Q: The target is a DUF6916 domain-containing protein from Pseudomonadota: MLQQVHSRHFQPLLGQTGSLTLPDGSRLPVRFETLEETPRAKLPNIERMPFSVELNSLESTPFVDGLCELEVPELGKIEGVFVSRMPPMGRDPALGYFYIAFN

The starting nanobody, numbered sequentially, is: QWQLVESGGGLVQAGGSLRLSCTASGFTYDILAMGWYRQTAGNEREWVALIIGGYFKLYADSVKGRFTISRDNAKNTVYLQMNSLKPEDTAVYYCTATELDGNGNGKRYWGQGTPVTVSS

In silico complex, binder last:
């Protein structure tokens, strides 16, 4: 299921808002900020080009790490997406900053 | 009982290298992410590096090109190779690990820290 997700599925989302469904079922409004392919992370038996997506929340959140759901064009809802929180790094500290890696 | 055990800290001259390691044991579920933070006296912990799924590596700008994170998934051990060390890298380095529970919630755990001192 997640093996069918490719970086191109996120391209239409860049700069757009969407929603993360958190593990407790609540929804967190987010903006998709960056999409980066990472060929150096490619594993031998995996055909997909590895990539990452960065996104930030549009409101304050205590969420840190967990398995989330989100909607992408073409594929619809994707589940079991591990989302990790990063520090603000000089950005608005009231918001959450998140990273998703697809190997 | 879960543990995160750091090692490899110490005193080193500027320009030198150290290799930190941290082993996670006693966890019930998989450890999906491991990483390193550091802290100087009177300041908040600063993120240094994170490794997700054993292969995706992220670094703070202040350490890019000098530090390398890696993980041995079979041993649940994360390493931080620190090269070209500077006095401003002096800190207590904390290992962190994220365990997913059976409901998909992540919980982030912290080691007790290993001190690193870089002298000029």
């Amino acid at each position: 299921m997640l093996q069918q997700v490719h970086s191109r599925h996120f391209q239409p989302l860049l700069g757009q808002t969407g929603s993360l469904t958190l593990p407790d079922g609540s929804r967190l409004p987010v903006r998709f900020e960056t999409l980066e392919e990472t060929p150096r992370a490619k594993l031998p038996n995996i055909e997909r080009m590895p990539f990452s997506v960065e996104l930030n929340s549009l409101e304050s959140t205590p969420f840190v790490d967990g398995l989330c759901e989100l909607e992408v064009p073409e594929l619809g809802k994707i589940e079991g997406v591990f989302v990790s929180r990063m520090p603000p790094m000089g950005r608005d500290p009231a918001l959450g900053y998140f990273y998703i890696a697809f190997n | 009982q879960w543990q995160l055990v750091e090692s490899g800290g110490g005193l080193v001259q500027a320009g030198g290298s150290l290799r930190l390691s941290c082993t996670a044991s006693g966890f019930t579920y998989d450890i999906l992410a491991m990483g390193w933070y550091r802290q100087t006296a009177g300041n908040e912990r600063e993120w240094v590096a994170l490794i997700i799924g054993g292969y995706f590596k992220l670094y703070a700008d202040s350490v890019k090109g000098r530090f390398t994170i890696s993980r041995d998934n079979a041993k649940n051990t994360v390493y931080l190779q620190m090269n070209s060390l500077k006095p401003e890298d002096t800190a207590v380095y904390y290992c962190t690990a994220t365990e997913l529970d059976g409901n998909g919630n992540g919980k982030r755990y912290w080691g007790q820290g290993t001190p690193v001192t870089v002298s000029s």

A: All structures and outcomes here are computed, so a prediction, not an experiment, settles each comparison.

Q: The first mutant changes binder Tyr55 to Asn, Gly102 to Arg and Asn103 to Arg. Tyr55 rests on target Leu43, Gly102 has no steady partner, and Asn103 grazes target Pro23. What happens?

A: Predicted binding is essentially unchanged, and the starting design remains the incumbent. Asn55 still meets target Leu43 and adds a hydrogen bond to the backbone of target Ala41, while binder Ile52 loses target Tyr99. Neither arginine finds a lasting contact. Gains and losses may cancel.

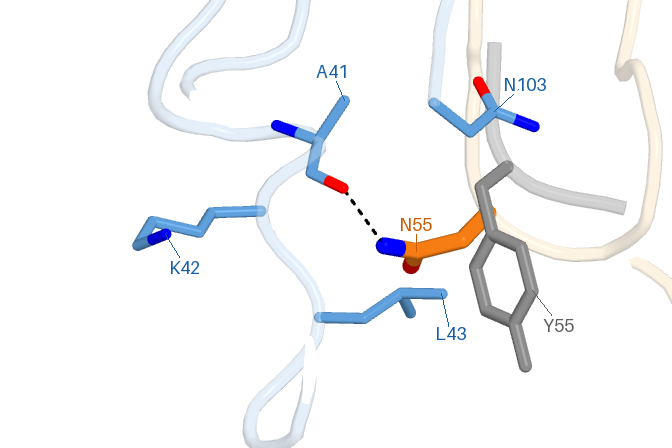
Tyr55 to Asn, with the old side chain gray, the new one orange, and target Ala41, Lys42, Leu43 and Asn103 blue. These views use one predicted model apiece and draw its polar contacts as dashes; the text goes by what most predictions agree on, which may be fewer bonds.

Q: What about Tyr55 to Phe alone, at that same contact with target Leu43?

A: It scores below the incumbent, with no reliable bound pose. Only a hydroxyl is removed, so a polar group may matter here, although the tyrosine's contacts do not show why.

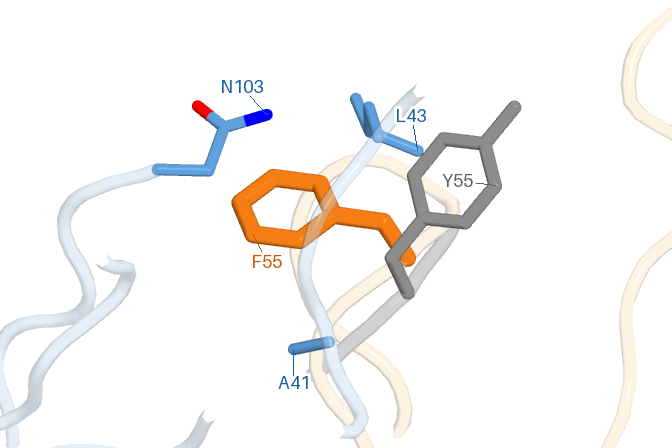
Tyr55 to Phe beside target Ala41, Leu43 and Asn103.

Q: Next come Tyr55 to Lys, Phe56 to Met and Gly106 to Tyr. Tyr55 touches target Leu43, Phe56 nestles among target residues including Pro50, Phe51 and Ala101, and Gly106 shares a backbone hydrogen bond with target Asp65.

A: Predicted binding is greatly reduced, and the binder cannot be placed with confidence. Flexible methionine may fill the ring's site poorly, but any of the three substitutions could be responsible.

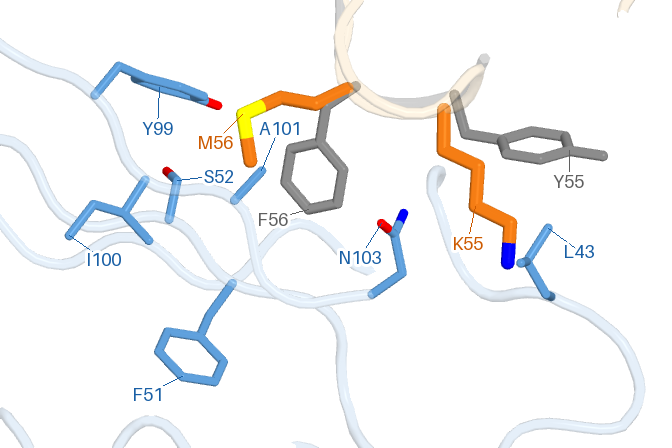
Phe56 to Met and Tyr55 to Lys, overlaid on the earlier pose near target Leu43, Phe51 and Ala101.

Q: How do Phe56 to Asn, Thr98 to Asn and Gly106 to Ile fare? Besides the ring's pocket and that backbone bond, this involves Thr98, which hydrogen-bonds to target Asp65 and touches target Phe82.

A: The mutant scores far below the incumbent and has no dependable pose. A small polar amide probably suits the largely nonpolar pocket badly, and isoleucine may strain the loop at 106, though the effects cannot be separated.

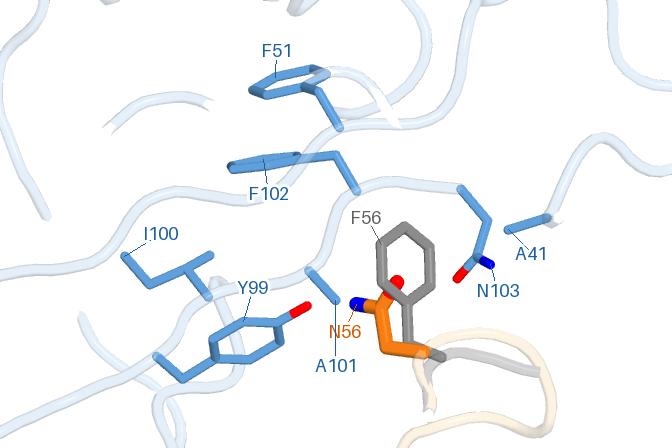
Phe56 to Asn, overlaid on the earlier pose among target Phe51, Ala101 and Phe102.

Q: Now take Leu32 to Ala, Leu58 to Phe and binder Asn103 to Arg. The leucines lie against target Phe82 and Tyr99 respectively, and the asparagine brushes target Pro23.

A: Predicted binding is improved, and this mutant becomes the incumbent. Ala32 keeps target Phe82, Phe58 reaches target Ser52 as well as Tyr99, and Arg103 has no steady contact. Binder Ile52 and Phe56 both lose target Tyr99. A broader ring at 58 and less bulk at 32 may fit better, but neither is tested alone here.

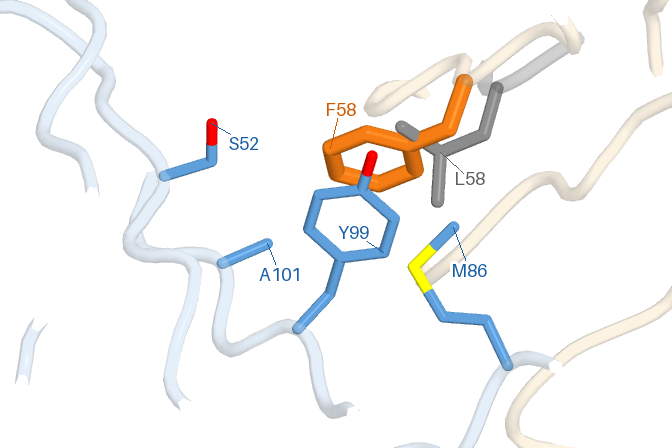
Leu58 to Phe with target Ser52, Met86, Tyr99 and Ala101.

Q: What of Gly54 to Pro, Tyr55 to Asn and Asn105 to Tyr? Gly54 has no stable partner, Tyr55 now touches target Ala41 and Leu43, and Asn105 skims target Pro23 and Asp65.

A: This scores far above the incumbent and replaces it. Pro54 sits against target Leu43, Asn55 touches target Ala41 and hydrogen-bonds to the backbone of target Arg40, and Tyr105 covers target Pro23 and Asp24. Binder Phe56 also gains target Ser52. Proline may stiffen its turn while tyrosine widens the interface, but the credit belongs to the set.

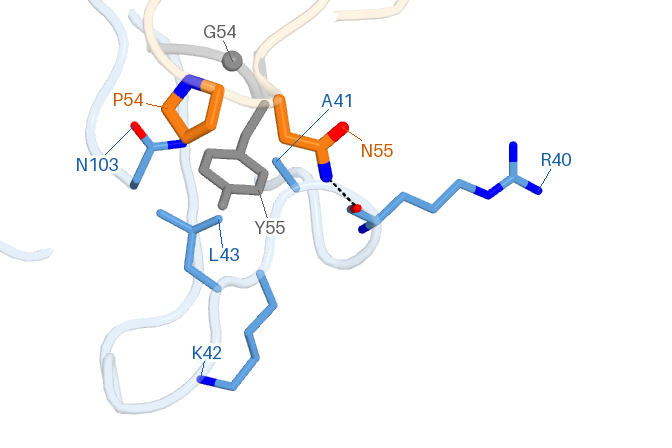
Tyr55 to Asn and Gly54 to Pro alongside target Arg40, Ala41 and Leu43.

Q: Consider Phe56 to Ile, Leu100 to Phe and Gly106 to Thr. Phe56 fills its pocket, Leu100 contacts target Gly66, Leu67 and Phe82, and Gly106 pairs with the backbone of target Asp65.

A: Predicted binding is sharply reduced, leaving the pose uncertain. Lost ring packing, crowding at 100 or a branched residue at 106 could each contribute.

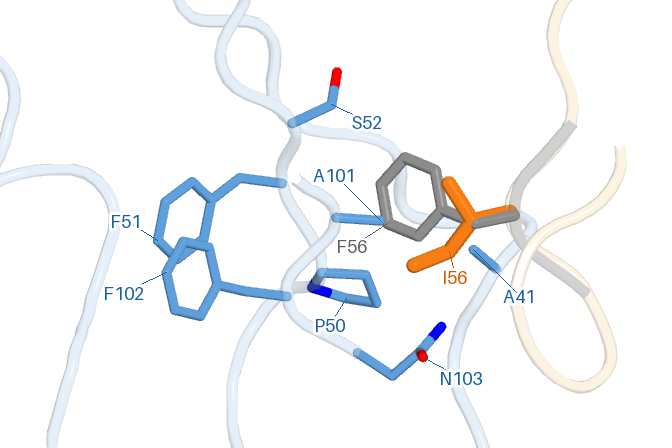
Phe56 to Ile, overlaid on the earlier pose by target Pro50, Phe51 and Ala101.

Q: And Phe56 to Val, Gly104 to Leu and Gly106 to Asn? The ring occupies the same pocket, and the glycines make backbone hydrogen bonds with target Leu67 and Asp65 respectively.

A: That combination scores far below the incumbent, without a trustworthy pose. Valine is probably too small for the pocket, and replacing both glycines may distort the loop that lies along the target's strand.

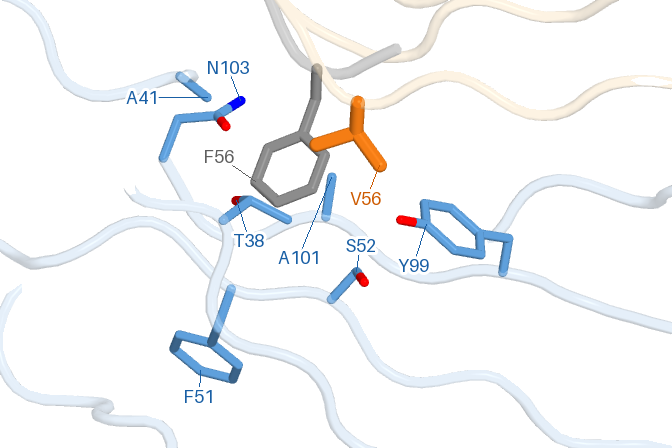
Phe56 to Val amid target Thr38, Phe51 and Ala101.

Q: Binder Ala32 touches target Phe82. What does Ala32 to Met do?

A: Predicted binding is reduced. Met32 still meets target Phe82, and binder Tyr105 even gains hydrogen bonds to target Asp24 and contact with target Phe63. The contacts therefore do not explain the drop, though space at 32 may be tight.

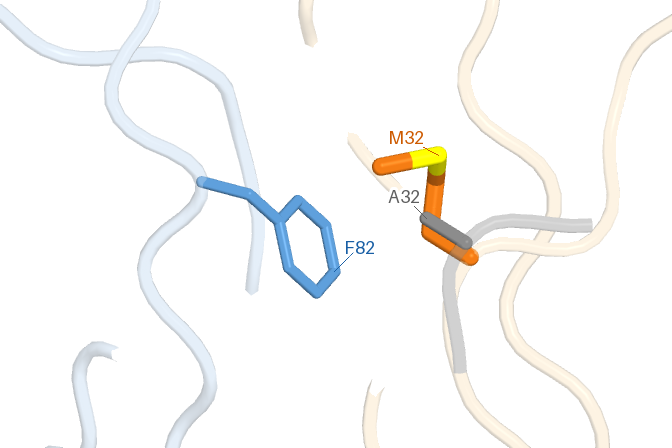
Ala32 to Met next to target Phe82.

Q: How about Gly104 to Met, where the binder's backbone bonds to target Leu67?

A: It scores far below the incumbent. The bond survives, and methionine adds packing against target Leu67. Binder Tyr105 gains target Phe63 and a bond to the backbone of target Asp24, while binder Leu100 loses target Gly66. Perhaps the loop needs a shape that glycine adopts most easily.

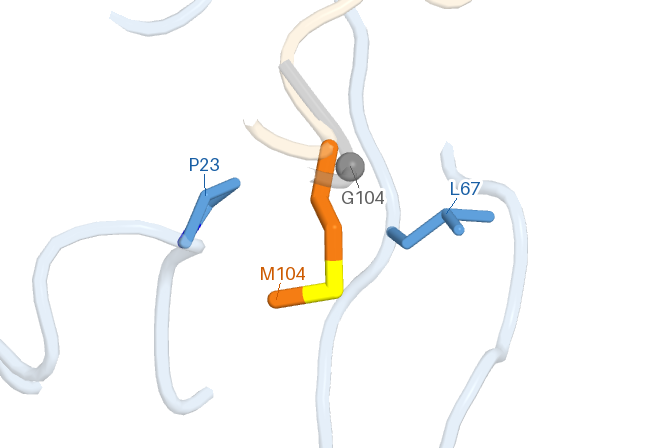
Gly104 to Met near target Pro23 and Leu67.

Q: Binder Ile52 lies against target Phe82 and Ala101. What follows from Ile52 to Trp?

A: Predicted binding is heavily reduced, and no convincing pose emerges. The double ring is likely too large for the space that isoleucine fills.

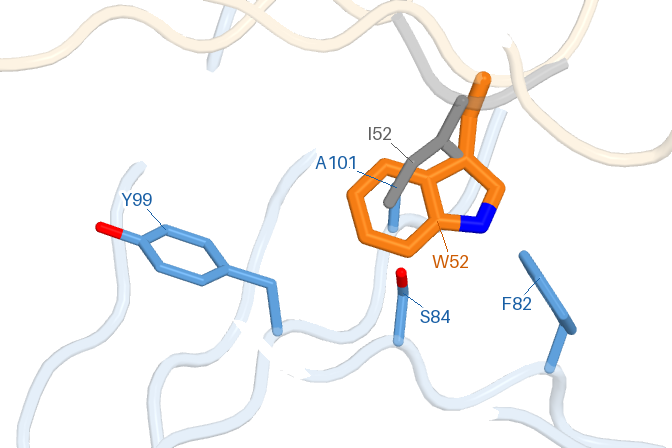
Ile52 to Trp with target Phe82, Ser84, Tyr99 and Ala101.

Q: What about Gly104 to Lys, again at the backbone bond to target Leu67?

A: The mutant scores below the incumbent. Lys104 preserves the bond and leans on target Pro23 and Leu67. As with methionine, extra contact brings no benefit, which suggests that glycine's backbone freedom matters more.

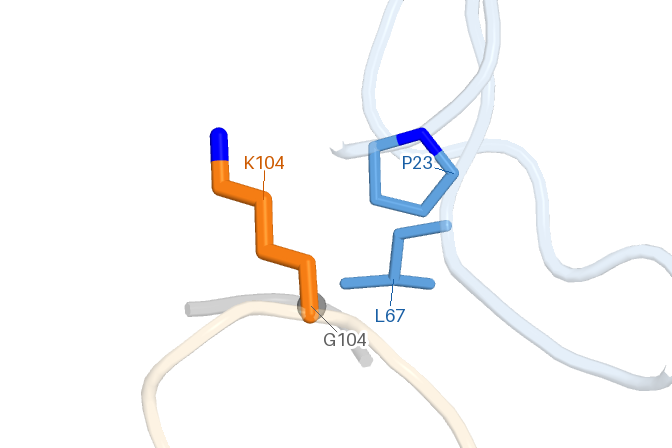
Gly104 to Lys beside target Pro23 and Leu67.

Q: And Ala32 to Phe, at the contact with target Phe82?

A: Predicted binding is reduced by a wide margin. Phe32 touches target Phe82, and binder Tyr105 picks up target Phe63 and a bond to the backbone of target Asp24. However, binder Tyr37, Ile52 and Leu100 lose target Pro87, Ala101 and Gly66 respectively. Bulk at 32 seems to wedge the surfaces apart, which would also fit the milder loss with methionine.

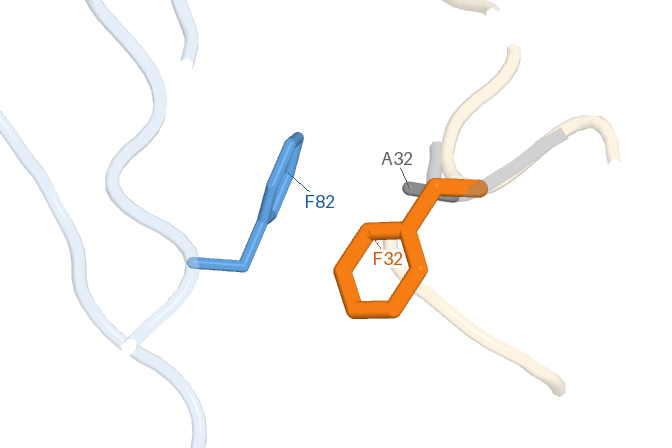
Ala32 to Phe by target Phe82.

Q: Another mutant has Phe56 to Ile, Leu100 to Val and Gly106 to Ala. On the target, the old residues meet the Phe51 pocket, the patch around Leu67 and the Asp65 backbone. How does it compare?

A: It scores far below the incumbent, and its placement is unreliable. Shrinking two nonpolar side chains may leave gaps, and even a methyl at 106 might disturb the loop. No single cause is isolated.

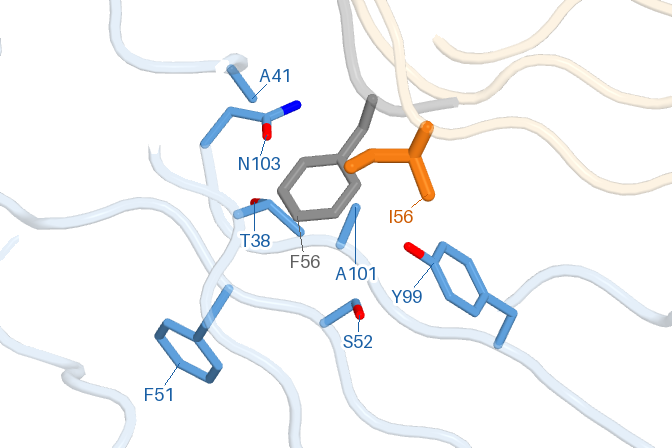
Phe56 to Ile among target Ala41, Phe51 and Ala101.

Q: Binder Lys57 has no consistent contact with the target. What comes of Lys57 to Pro?

A: Predicted binding is improved, making this the new incumbent. Pro57 only grazes target Arg40 and Ala41, but binder Asn55 gains target Leu43 and binder Phe58 gains target Ala101. Proline restricts the backbone, so it plausibly holds its neighbours in a shape that suits the target.

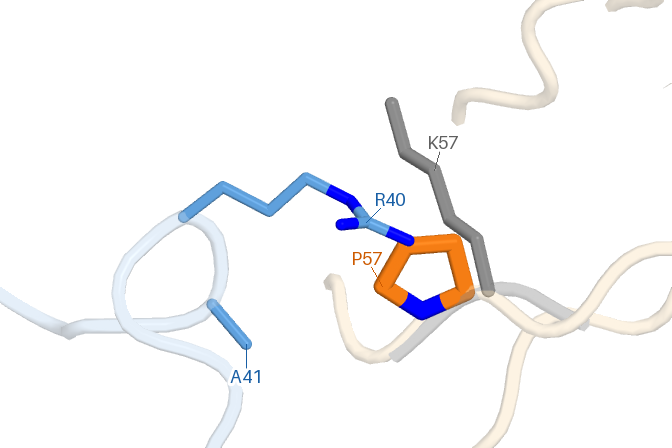
Lys57 to Pro near target Arg40 and Ala41.

Q: Binder Phe58 now spans target Ser52, Tyr99 and Ala101. What about Phe58 to Ile?

A: This substitution scores below the incumbent. Ile58 keeps target Tyr99 and reaches Met86 but gives up Ser52 and Ala101. Binder Trp47, Pro54 and Asn55 lose target Met89, Leu43 and Ala41 respectively, although binder Tyr105 gains target Phe63 and hydrogen bonds to Asp24. A flat ring appears to cover this surface better than a branched chain, consistent with the earlier mutant that replaces leucine.

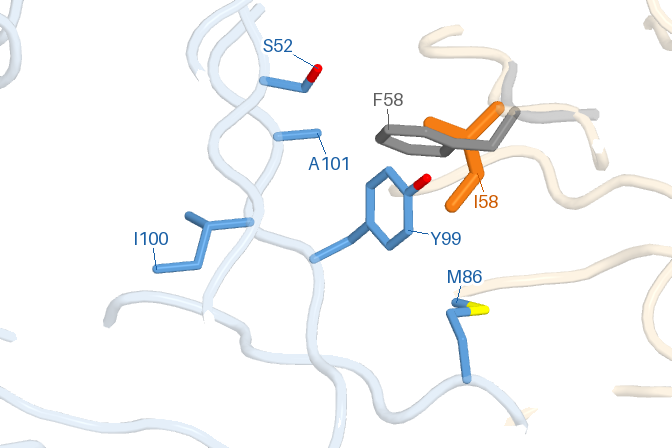
Phe58 to Ile with target Ser52, Met86, Tyr99 and Ala101.

Q: What happens with Ala33 to Gly, Thr98 to Asp and Gly106 to Asn? Ala33 and Thr98 touch target Phe82, and both Thr98 and Gly106 hydrogen-bond to target Asp65.

A: Predicted binding is strongly reduced, with no credible pose. Asp98 would put a negative charge beside target Asp65, so repulsion is plausible, though the other substitutions may also cost packing and flexibility.

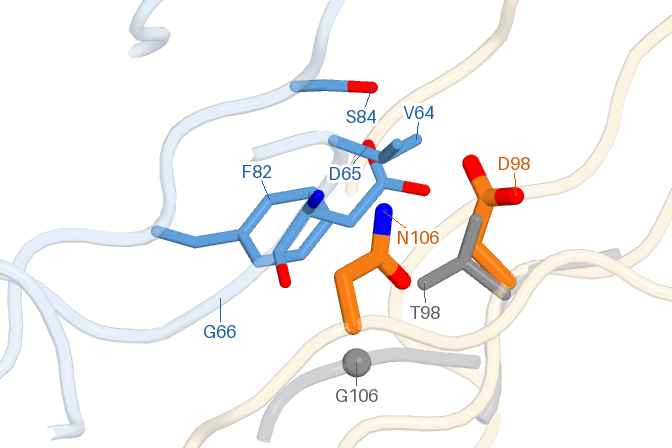
Gly106 to Asn and Thr98 to Asp, overlaid on the earlier pose near target Asp65 and Phe82.

Q: Which design is best overall?

A: The one carrying Leu32 to Ala, Gly54 to Pro, Tyr55 to Asn, Lys57 to Pro, Leu58 to Phe, Asn103 to Arg and Asn105 to Tyr. It scores far above the start, and its interface is confidently predicted. Its sequence is: QWQLVESGGGLVQAGGSLRLSCTASGFTYDIAAMGWYRQTAGNEREWVALIIGPNFPFYADSVKGRFTISRDNAKNTVYLQMNSLKPEDTAVYYCTATELDGRGYGKRYWGQGTPVTVSS

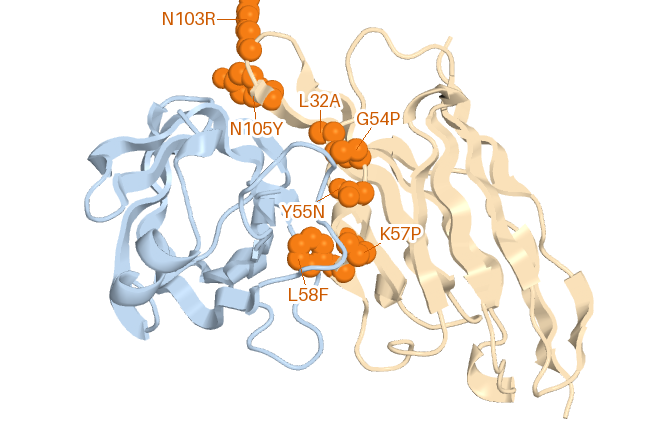
The whole final complex, with the target pale blue, the binder pale orange and side chains that differ from the start as orange spheres.

Q: What does this target want from a binder?

A: The predictions favor aromatic rings at binder 56 and 58, the first in the pocket around target Phe51 and Ala101, the second across target Ser52 and Tyr99. Around them they favor Pro57, along with Pro54 against target Leu43 and Asn55 bonding to the target's backbone. Binder Tyr37 and Trp47 cover target Pro87, while target Phe82 is best surrounded by the modest side chains of Ala32, Ala33, Ile52, Thr98 and Leu100.

They also favor binder Gly104 and Gly106 pairing with the target's strand, Thr98 hydrogen-bonding to target Asp65, Arg108 forming a salt bridge with it, and Tyr105 lying on target Pro23 and Asp24.

They disfavor added bulk at 32 or 52, long side chains at 104 and isoleucine at 58. Every mutant replacing Phe56 or Gly106 scores far lower, so both are prudent to keep, although neither is ever changed alone.